# Side-chain changes in an antibody against a stress-response A/B barrel protein

The target is a stress-response A/B barrel domain-containing protein. Its site is a mostly helical surface that mixes acidic, basic and hydrophobic side chains.

Target sequence: MIRHTVLFKFKPDFPAADRAAWIQGLNRMEGNIPGLLSLTHGPDVLRQDRSFDYAIVADFNAVEDIDVYNFHPLHEPLKKYSFPNSEQIVAVDFTL

Starting antibody Fv: VH: QITLKESGPTLVKPTQTLTLTCTVSGFSITSDYIHWIRQPPGKALEWLGVIAPYGAKYYNAAFMSRLTITKDNSKNQVVLTMNNMDPVDTATYYCARLRNWVYYFDYWGQGTLVTVSS VL: DIQMTQSPSSLSASVGDRVTITCKASQDIYFWLAWYQQKPGKAPKLLIYDASKRFTGVPDRFSGSGYGTDFTFTISSLQPEDIATYFCQQLRGGRATFGQGTKLEIK

Co-folded model of the target and the binder:
Amino acid sequence: MIRHTVLFKFKPDFPAADRAAWIQGLNRMEGNIPGLLSLTHGPDVLRQDRSFDYAIVADFNAVEDIDVYNFHPLHEPLKKYSFPNSEQIVAVDFTL
Amino acid sequence: QITLKESGPTLVKPTQTLTLTCTVSGFSITSDYIHWIRQPPGKALEWLGVIAPYGAKYYNAAFMSRLTITKDNSKNQVVLTMNNMDPVDTATYYCARLRNWVYYFDYWGQGTLVTVSS
Amino acid sequence: DIQMTQSPSSLSASVGDRVTITCKASQDIYFWLAWYQQKPGKAPKLLIYDASKRFTGVPDRFSGSGYGTDFTFTISSLQPEDIATYFCQQLRGGRATFGQGTKLEIK
């Protein structure tokens, strides 16, 4: 079982409507992608100097399922919001 | 420095099986995707397929019945196997790198011309 | 499959001319389009990625624009070393397709 953890630092000008559409897209993925066992996401609540703005935590059955997720029709279009509107995106994928 | 190099036979007879090896240096095939792409003389590039860092494979539907892509992580090598070669399969064959989460090939092998004729 | 229709198929221009090449995708590919230069007997070289970003070491005369299905590649002032075939590529869904190429010649 693999935990896929992604942290986002947004650009200041990320449009609120686009961010809302992105979040709605995240919610549509749970239960609808092969090998995706769970998906949790949310904004940072502490807002410290080392804090990013938003996290996605997704659990997969196996590492190969991350490739399916990357290009899945429910996930891939969401990158049109997050990639151009993020200063930084970092990730760790680890075994549970 | 990052390099990809295609190796294998340059002449194949019709009906024979082609085996090409892409040998990679400067990065790990456990981190990045390797794609196979061919170019018939004077024609457009044709995508053949891909092997993912963790071993998932995707093929062009036009070739999937006779195409296999495998890899050996310890040798940093990706192998293309294409069965039942025909003269129309004469092309330069390339391997190319796709880094995870991007939509472009930043490094290509120099290509190897494979001629299919009697 | 997402098809890439590129035009023109060939182009003849003088040194210093502005050159424009277009690609049209059969489906929305957002900004995920790349442009390559290929010289005879050589592998393609990446020039533009994400529709508009120049790859490292690519001269400023090369540029790209577009979003969705309609994309444009421009050489602002053609140089003798720019003789090559140029083509676009999309990679949505992890499956690449290519424009048929534009052969650029100096007249």
């Amino acid at each position: 079982m693999i935990r896929h953890t992604v942290l986002f630092k947004f650009k200041p000008d990320f449009p609120a409507a686009d961010r809302a559409a992105w979040i709605q897209g995240l919610n549509r993925m749970e239960g609808n992608i092969p090998g995706l066992l769970s998906l949790t996401h949310g904004p940072d609540v502490l807002r410290q100097d080392r804090s990013f703005d938003y996290a996605i935590v997704a659990d997969f059955n196996a590492v190969e399922d991350i490739d399916v997720y990357n290009f899945h029709p429910l996930h891939e279009p969401l990158k049109k919001y997050s990639f151009p509107n993020s200063e930084q995106i970092v990730a760790v994928d680890f075994t549970l | 420095q990052i390099t990809l190099k295609e190796s294998g036979p340059t002449l194949v007879k019709p009906t024979q099986t082609l085996t090409l090896t892409c040998t990679v240096s400067g990065f790990s095939i456990t981190s990045d995707y390797i794609h196979w792409i061919r170019q018939p003389p004077g024609k457009a590039l044709e995508w053949l397929g891909v092997i993912a860092p963790y071993g998932a494979k995707y093929y062009n539907a036009a070739f999937m019945s006779r195409l296999t892509i495998t890899k050996d992580n310890s040798k940093n090598q990706v192998v293309l196997t294409m069965n039942n070669m025909d003269p129309v399969d004469t092309a330069t064959y390339y391997c190319a790198r796709l880094r995870n989460w991007v939509y472009y090939f930043d490094y290509w092998g120099q290509g190897t011309l494979v001629t299919v004729s009697s | 499959d997402i098809q890439m229709t590129q035009s023109p198929s060939s182009l003849s221009a003088s040194v210093g001319d502005r050159v424009t090449i277009t690609c049209k995708a059969s489906q929305d590919i957002y900004f995920w389009l790349a442009w390559y230069q290929q010289k005879p007997g050589k592998a393609p070289k990446l020039l533009i990625y994400d529709a508009s970003k120049r790859f490292t070491g690519v001269p400023d005369r090369f540029s790209g624009s577009g979003y969705g299905t309609d994309f444009t590649f421009t050489i602002s002032s053609l140089q003798p070393e720019d003789i090559a075939t140029y083509f676009c590529q999309q990679l949505r869904g992890g499956r690449a397709t290519f424009g048929q190429g534009t052969k650029l010649e100096i007249k």

Numbering runs sequentially along each chain, without an antibody numbering scheme. All structures and binding effects are computational predictions, not experimental measurements. Each mutant is built on and compared with the baseline, the best design so far.

## Heavy-chain Y103R

In CDR-H3, heavy-chain Y103 rests against target F71, E76 and K79, hydrogen-bonding to the latter two. True or false: Y103R would outperform the baseline.

Prediction: False, it would underperform badly. The mutant cannot be placed reliably on the target. Arginine probably cannot reproduce tyrosine's combination of ring packing and hydrogen bonding, and it may repel target K79.

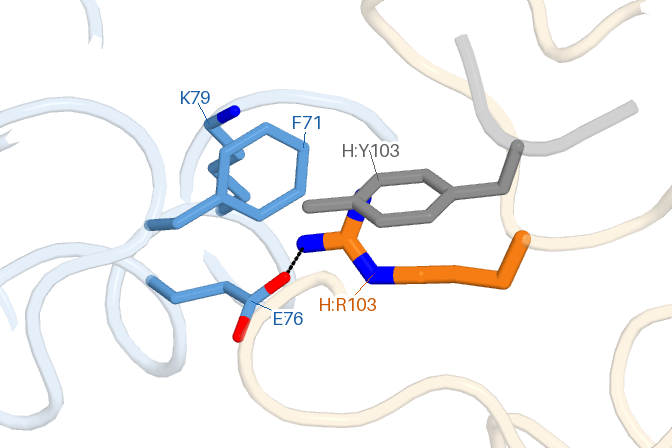
Heavy-chain Y103R beside target F71, E76 and K79, with the old side chain gray, the new one orange and target residues blue. These views use one predicted model apiece and draw its polar contacts as dashes; the discussion ignores those that don't recur across predictions.

## Heavy-chain Y33G

Heavy-chain Y33, in CDR-H1, hydrogen-bonds to target D67 and leans on target F71. Is binding lost with Y33G?

Prediction: Yes, binding is expected to decline sharply. No dependable binding arrangement emerges. Glycine has no side chain, so it presumably leaves a gap beside target F71.

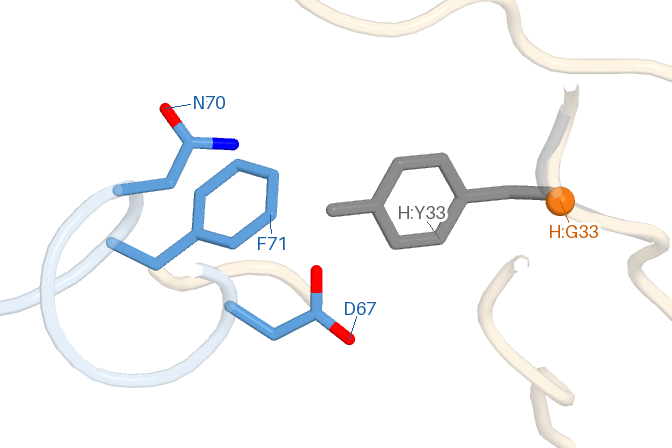
Heavy-chain Y33G laid onto the baseline's pose, with target D67, N70 and F71.

## Light-chain W32N

Light-chain W32, in CDR-L1, lies against target E76 and K79. Imagine a mutant differing only by W32N: how would its affinity compare?

Prediction: Much lower computed affinity than the baseline. Its position on the target is uncertain. Asparagine is likely too small to replace a broad ring lying along those long, charged side chains.

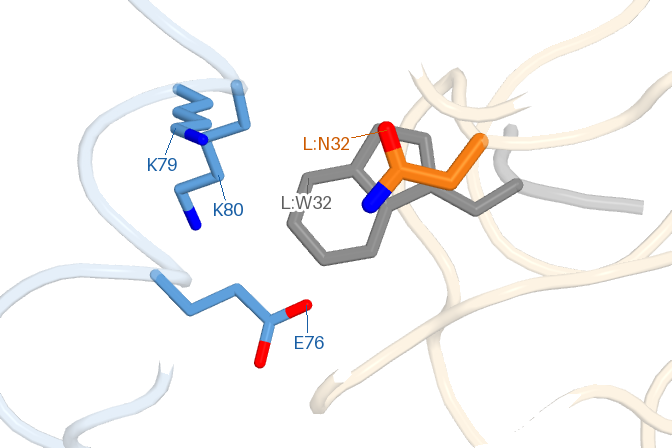
Light-chain W32N with target E76, K79 and K80.

## Heavy-chain Y54F

Heavy-chain Y54, in CDR-H2, contacts target V63 and E64. Does Y54F bind more tightly or more loosely than the baseline?

Prediction: More tightly in the model, and it becomes the baseline. F54 keeps both contacts and adds packing and a backbone hydrogen bond with target D67. The heavy-chain G55 backbone also bonds to that aspartate, while heavy-chain Y33 loses its bond to it. Removing the hydroxyl may help the ring settle here, though the new bonds need not be the cause of the gain.

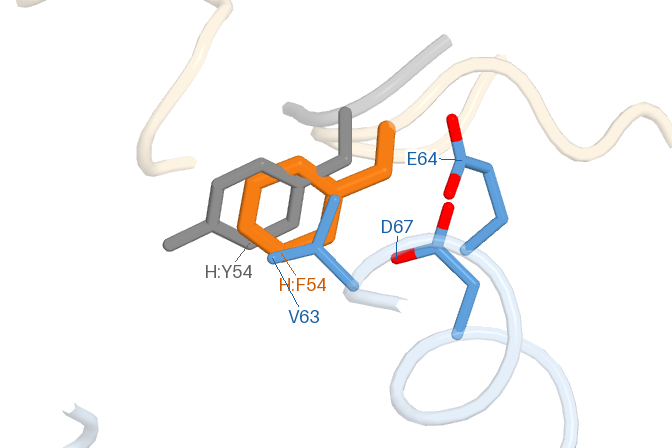
Heavy-chain Y54F with target V63, E64 and D67.

## Heavy-chain F54I

Heavy-chain F54 now touches target V63, E64 and D67. Consider the claim that F54I would impair recognition. Is it true?

Prediction: True, recognition would be severely impaired. I54 touches only target V63 and E64. Target D67 also loses its contacts with heavy-chain A52, G55 and A56, and engages heavy-chain Y33 again. Isoleucine branches close to the backbone, which may keep the loop from approaching the aspartate.

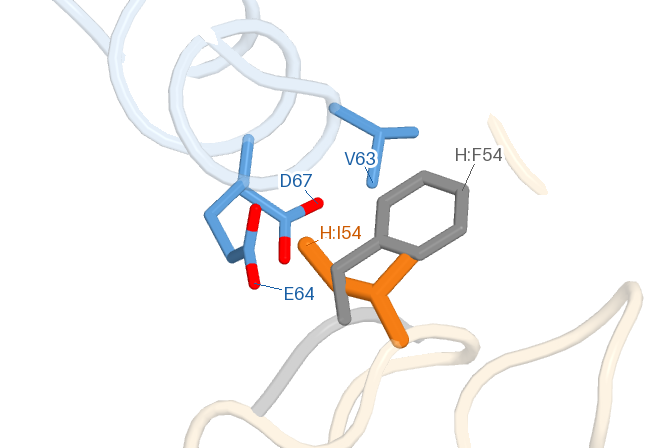
Heavy-chain F54I with target V63, E64 and D67.

## Heavy-chain N100D

Heavy-chain N100, in CDR-H3, hydrogen-bonds to target N70. True or false: N100D would beat the baseline.

Prediction: False, the two would roughly tie, so N100 stays. D100 keeps the bond, though heavy-chain W101 loses contact with target N70 and H75, and heavy-chain Y103 loses its bond to target K79. The similarly sized aspartate seems an adequate substitute, and those losses carry no evident net cost.

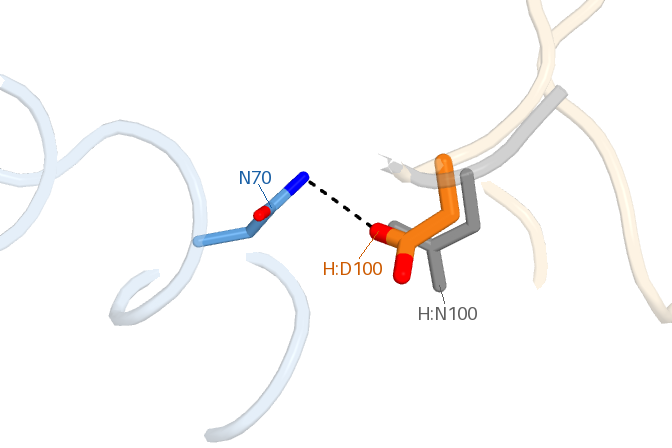
Heavy-chain N100D with target N70.

## Heavy-chain F54R

Heavy-chain F54 covers target V63, E64 and D67, its backbone bonded to the last. Does F54R cost any binding?

Prediction: No, modelled binding is about preserved, and F54 stays. R54 keeps these contacts and adds a salt bridge to target D67, which loses its bond with heavy-chain G55 and its packing with heavy-chain A56. The effects may cancel. Unlike isoleucine, neither arginine nor phenylalanine branches next to the backbone, suggesting that shape matters more than hydrophobicity alone.

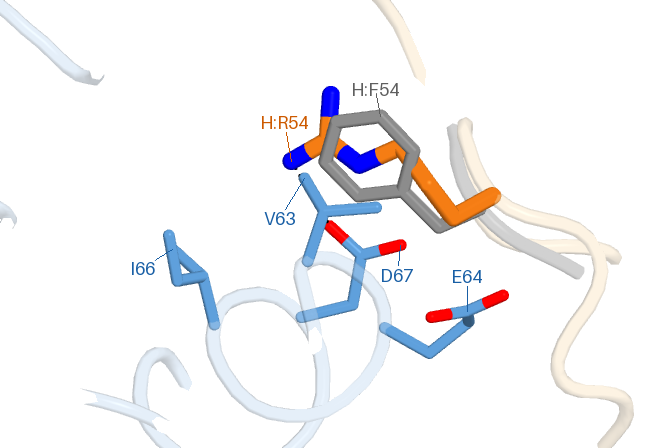
Heavy-chain F54R with target V63, E64, I66 and D67.

## Heavy-chain W101N

Heavy-chain W101, in CDR-H3, spreads across target N70, H75, K79 and F83. Picture the baseline with W101N alone: how would affinity compare?

Prediction: Higher computed affinity, so the baseline becomes heavy-chain Y54F/W101N. N101 hydrogen-bonds to target K79 and still touches F83, giving up the other contacts. Heavy-chain N100 also loses its bond to target N70. A compact polar partner for the lysine apparently suits this spot better than a bulky ring that touches more residues.

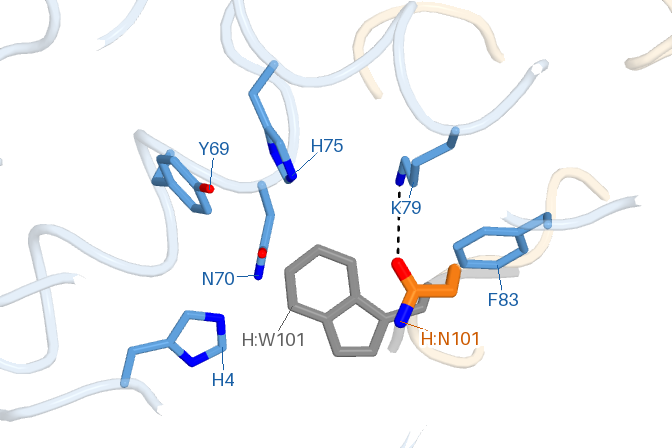
Heavy-chain W101N with target H4, Y69, N70, H75, K79 and F83.

## Heavy-chain F54Y

Heavy-chain F54 still meets target V63, E64 and D67. With heavy-chain N101 in place, does F54Y tighten or loosen binding?

Prediction: Binding is expected to loosen, so F54 stays. Y54 makes the same contacts, including the backbone bond to target D67, so contacts do not explain the difference. One possibility is that the hydroxyl sheds water without gaining a partner.

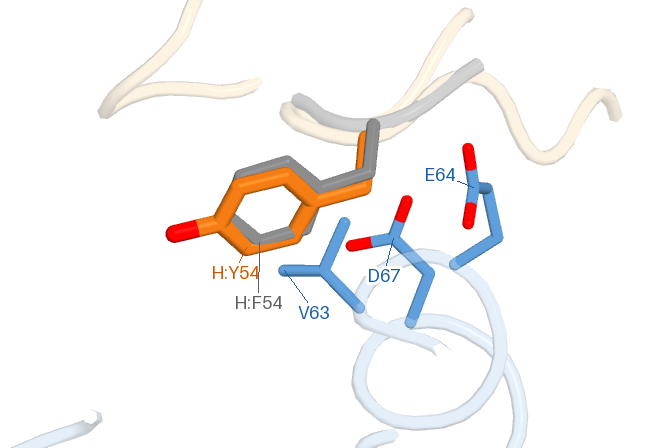
Heavy-chain F54Y with target V63, E64 and D67.

## Heavy-chain Y33R

In this baseline, heavy-chain Y33 hydrogen-bonds to target N70 and rests on F71. Is it true that Y33R would impair recognition?

Prediction: True, recognition would suffer. R33 still touches target F71 but makes no bond to N70, and the heavy-chain A56 backbone loses its bond to target D67. Together with the glycine mutant, this suggests that bulk helps here, and that tyrosine's ring and hydroxyl fit better than a flexible charged chain.

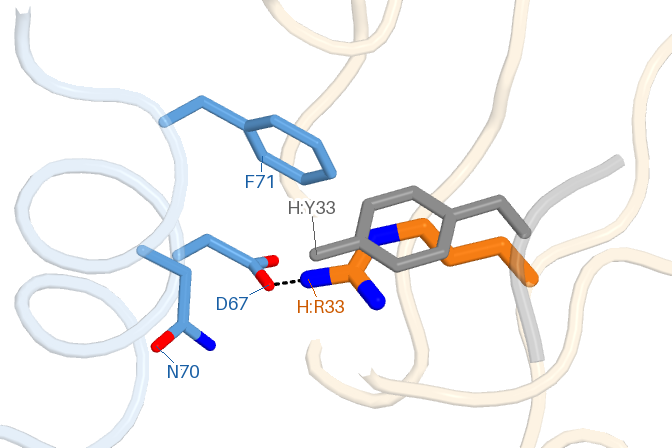
Heavy-chain Y33R with target D67, N70 and F71.

## Light-chain Y30W

Light-chain Y30, in CDR-L1, sits against target P77 and K80. True or false: Y30W would outperform the baseline.

Prediction: False, they would be about level, and Y30 stays. W30 touches the same residues, while heavy-chain N100 regains its bond to target N70. Either aromatic ring seems sufficient to cover this patch.

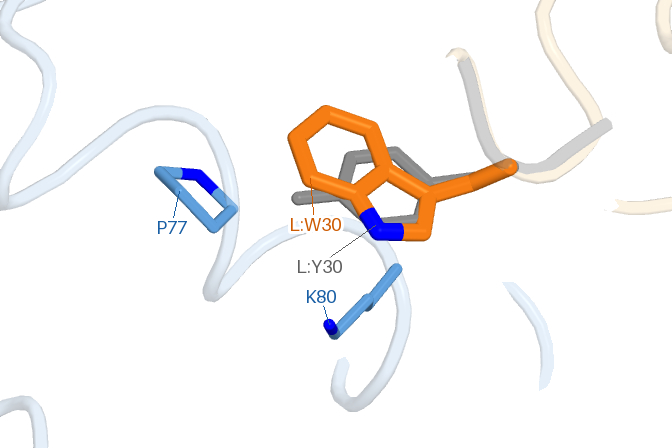
Light-chain Y30W with target P77 and K80.

## Light-chain G94I

Light-chain G94, in CDR-L3, only grazes target F71 and E76. Is binding lost with G94I?

Prediction: Yes, modelled binding falls steeply. The complex is too uncertain for its contacts to be read. Isoleucine may crowd the interface or disfavor a loop shape that glycine allows, perhaps disturbing the neighboring light-chain G93, whose backbone bonds to target E76.

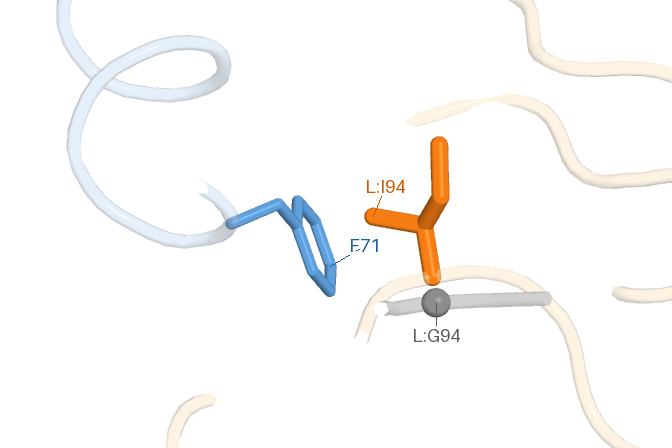
Light-chain G94I with target F71.

## Heavy-chain A56V

Heavy-chain A56, in CDR-H2, touches target D67 and bonds to it through the backbone. Suppose A56V is the only change: how would affinity compare?

Prediction: Much higher computed affinity, and A56V joins the baseline. V56 keeps both interactions and also reaches target V68. Its extra methyl groups probably bury hydrophobic surface without disturbing the backbone bond.

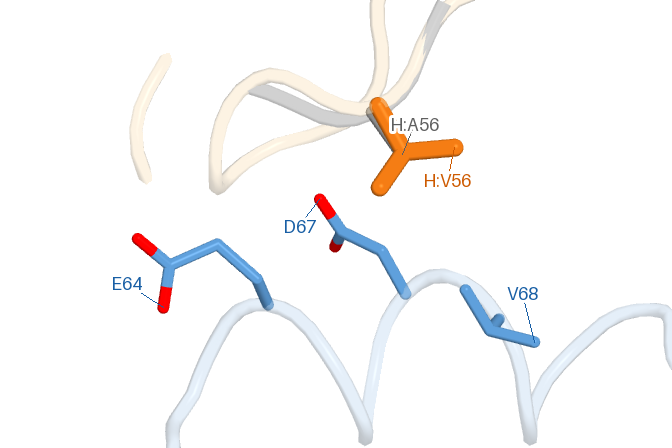
Heavy-chain A56V with target E64, D67 and V68.

## Heavy-chain N101D

Heavy-chain N101 hydrogen-bonds to target K79 and contacts F83. Would N101D bind more tightly or more loosely?

Prediction: Neither; it is expected to bind about as well, so N101 stays. D101 forms a salt bridge with target K79 and still touches F83. The cost of stripping water from a charged group may offset the added attraction.

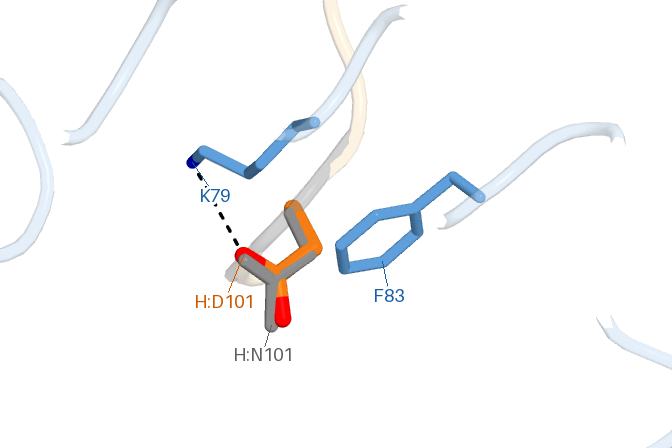
Heavy-chain N101D with target K79 and F83.

## Heavy-chain N100Q

Heavy-chain N100 now only brushes target N70. Take the statement that N100Q would impair recognition. True?

Prediction: Not true; modelled recognition holds steady, and the baseline stands. The longer Q100 hydrogen-bonds to target N70, while heavy-chain Y103 loses its bond to target K79. With asparagine, aspartate and glutamine faring alike, this position appears tolerant of similar polar residues.

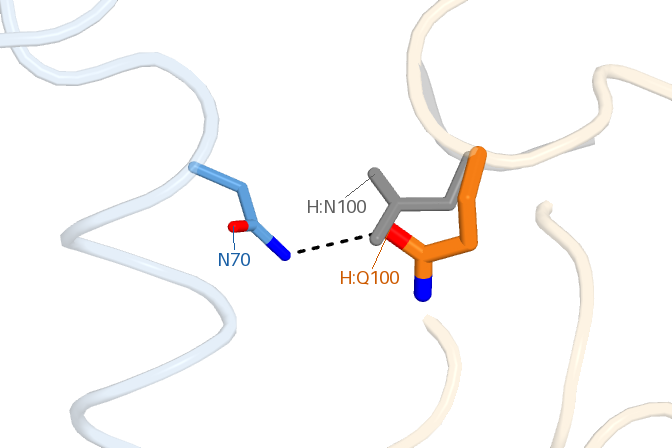
Heavy-chain N100Q with target N70.

## Heavy-chain Y54F/A56V/W101N

The best design overall carries heavy-chain Y54F/A56V/W101N with an unchanged light chain. It is predicted to bind far better than the start, and its interface is modelled with confidence.

Final sequence: VH: QITLKESGPTLVKPTQTLTLTCTVSGFSITSDYIHWIRQPPGKALEWLGVIAPFGVKYYNAAFMSRLTITKDNSKNQVVLTMNNMDPVDTATYYCARLRNNVYYFDYWGQGTLVTVSS VL: DIQMTQSPSSLSASVGDRVTITCKASQDIYFWLAWYQQKPGKAPKLLIYDASKRFTGVPDRFSGSGYGTDFTFTISSLQPEDIATYFCQQLRGGRATFGQGTKLEIK

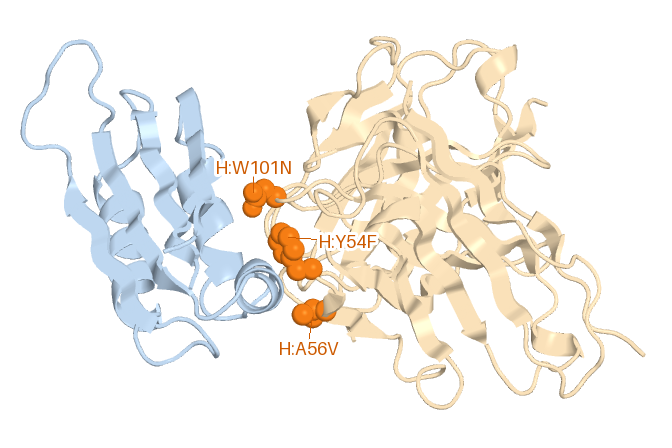
The whole final complex, with the target pale blue, the antibody pale orange and the heavy-chain Y54F/A56V/W101N side chains as orange spheres.

## What this target wants from a binder

Around target D67, the predictions favor backbone hydrogen bonds from heavy-chain positions 54 to 56, with valine at 56 reaching target V68. Heavy-chain 54 does best with phenylalanine or arginine, less well with tyrosine and poorly with isoleucine.

Across the rest of the site, they mostly favor aromatic rings: heavy-chain Y33 at target N70 and F71, heavy-chain Y103 at target F71, E76 and K79, and light-chain W32 along target E76, K79 and K80. Light-chain 30 accepts tyrosine or tryptophan. Heavy-chain 101 is the exception, where a short asparagine or aspartate facing target K79 is preferred to tryptophan.

The predictions argue against arginine at heavy-chain 33 or 103, small replacements for heavy-chain Y33 or light-chain W32, and a bulky branched residue in place of light-chain G94. They also suggest that an added salt bridge or hydrogen bond is not enough, by itself, to expect tighter binding.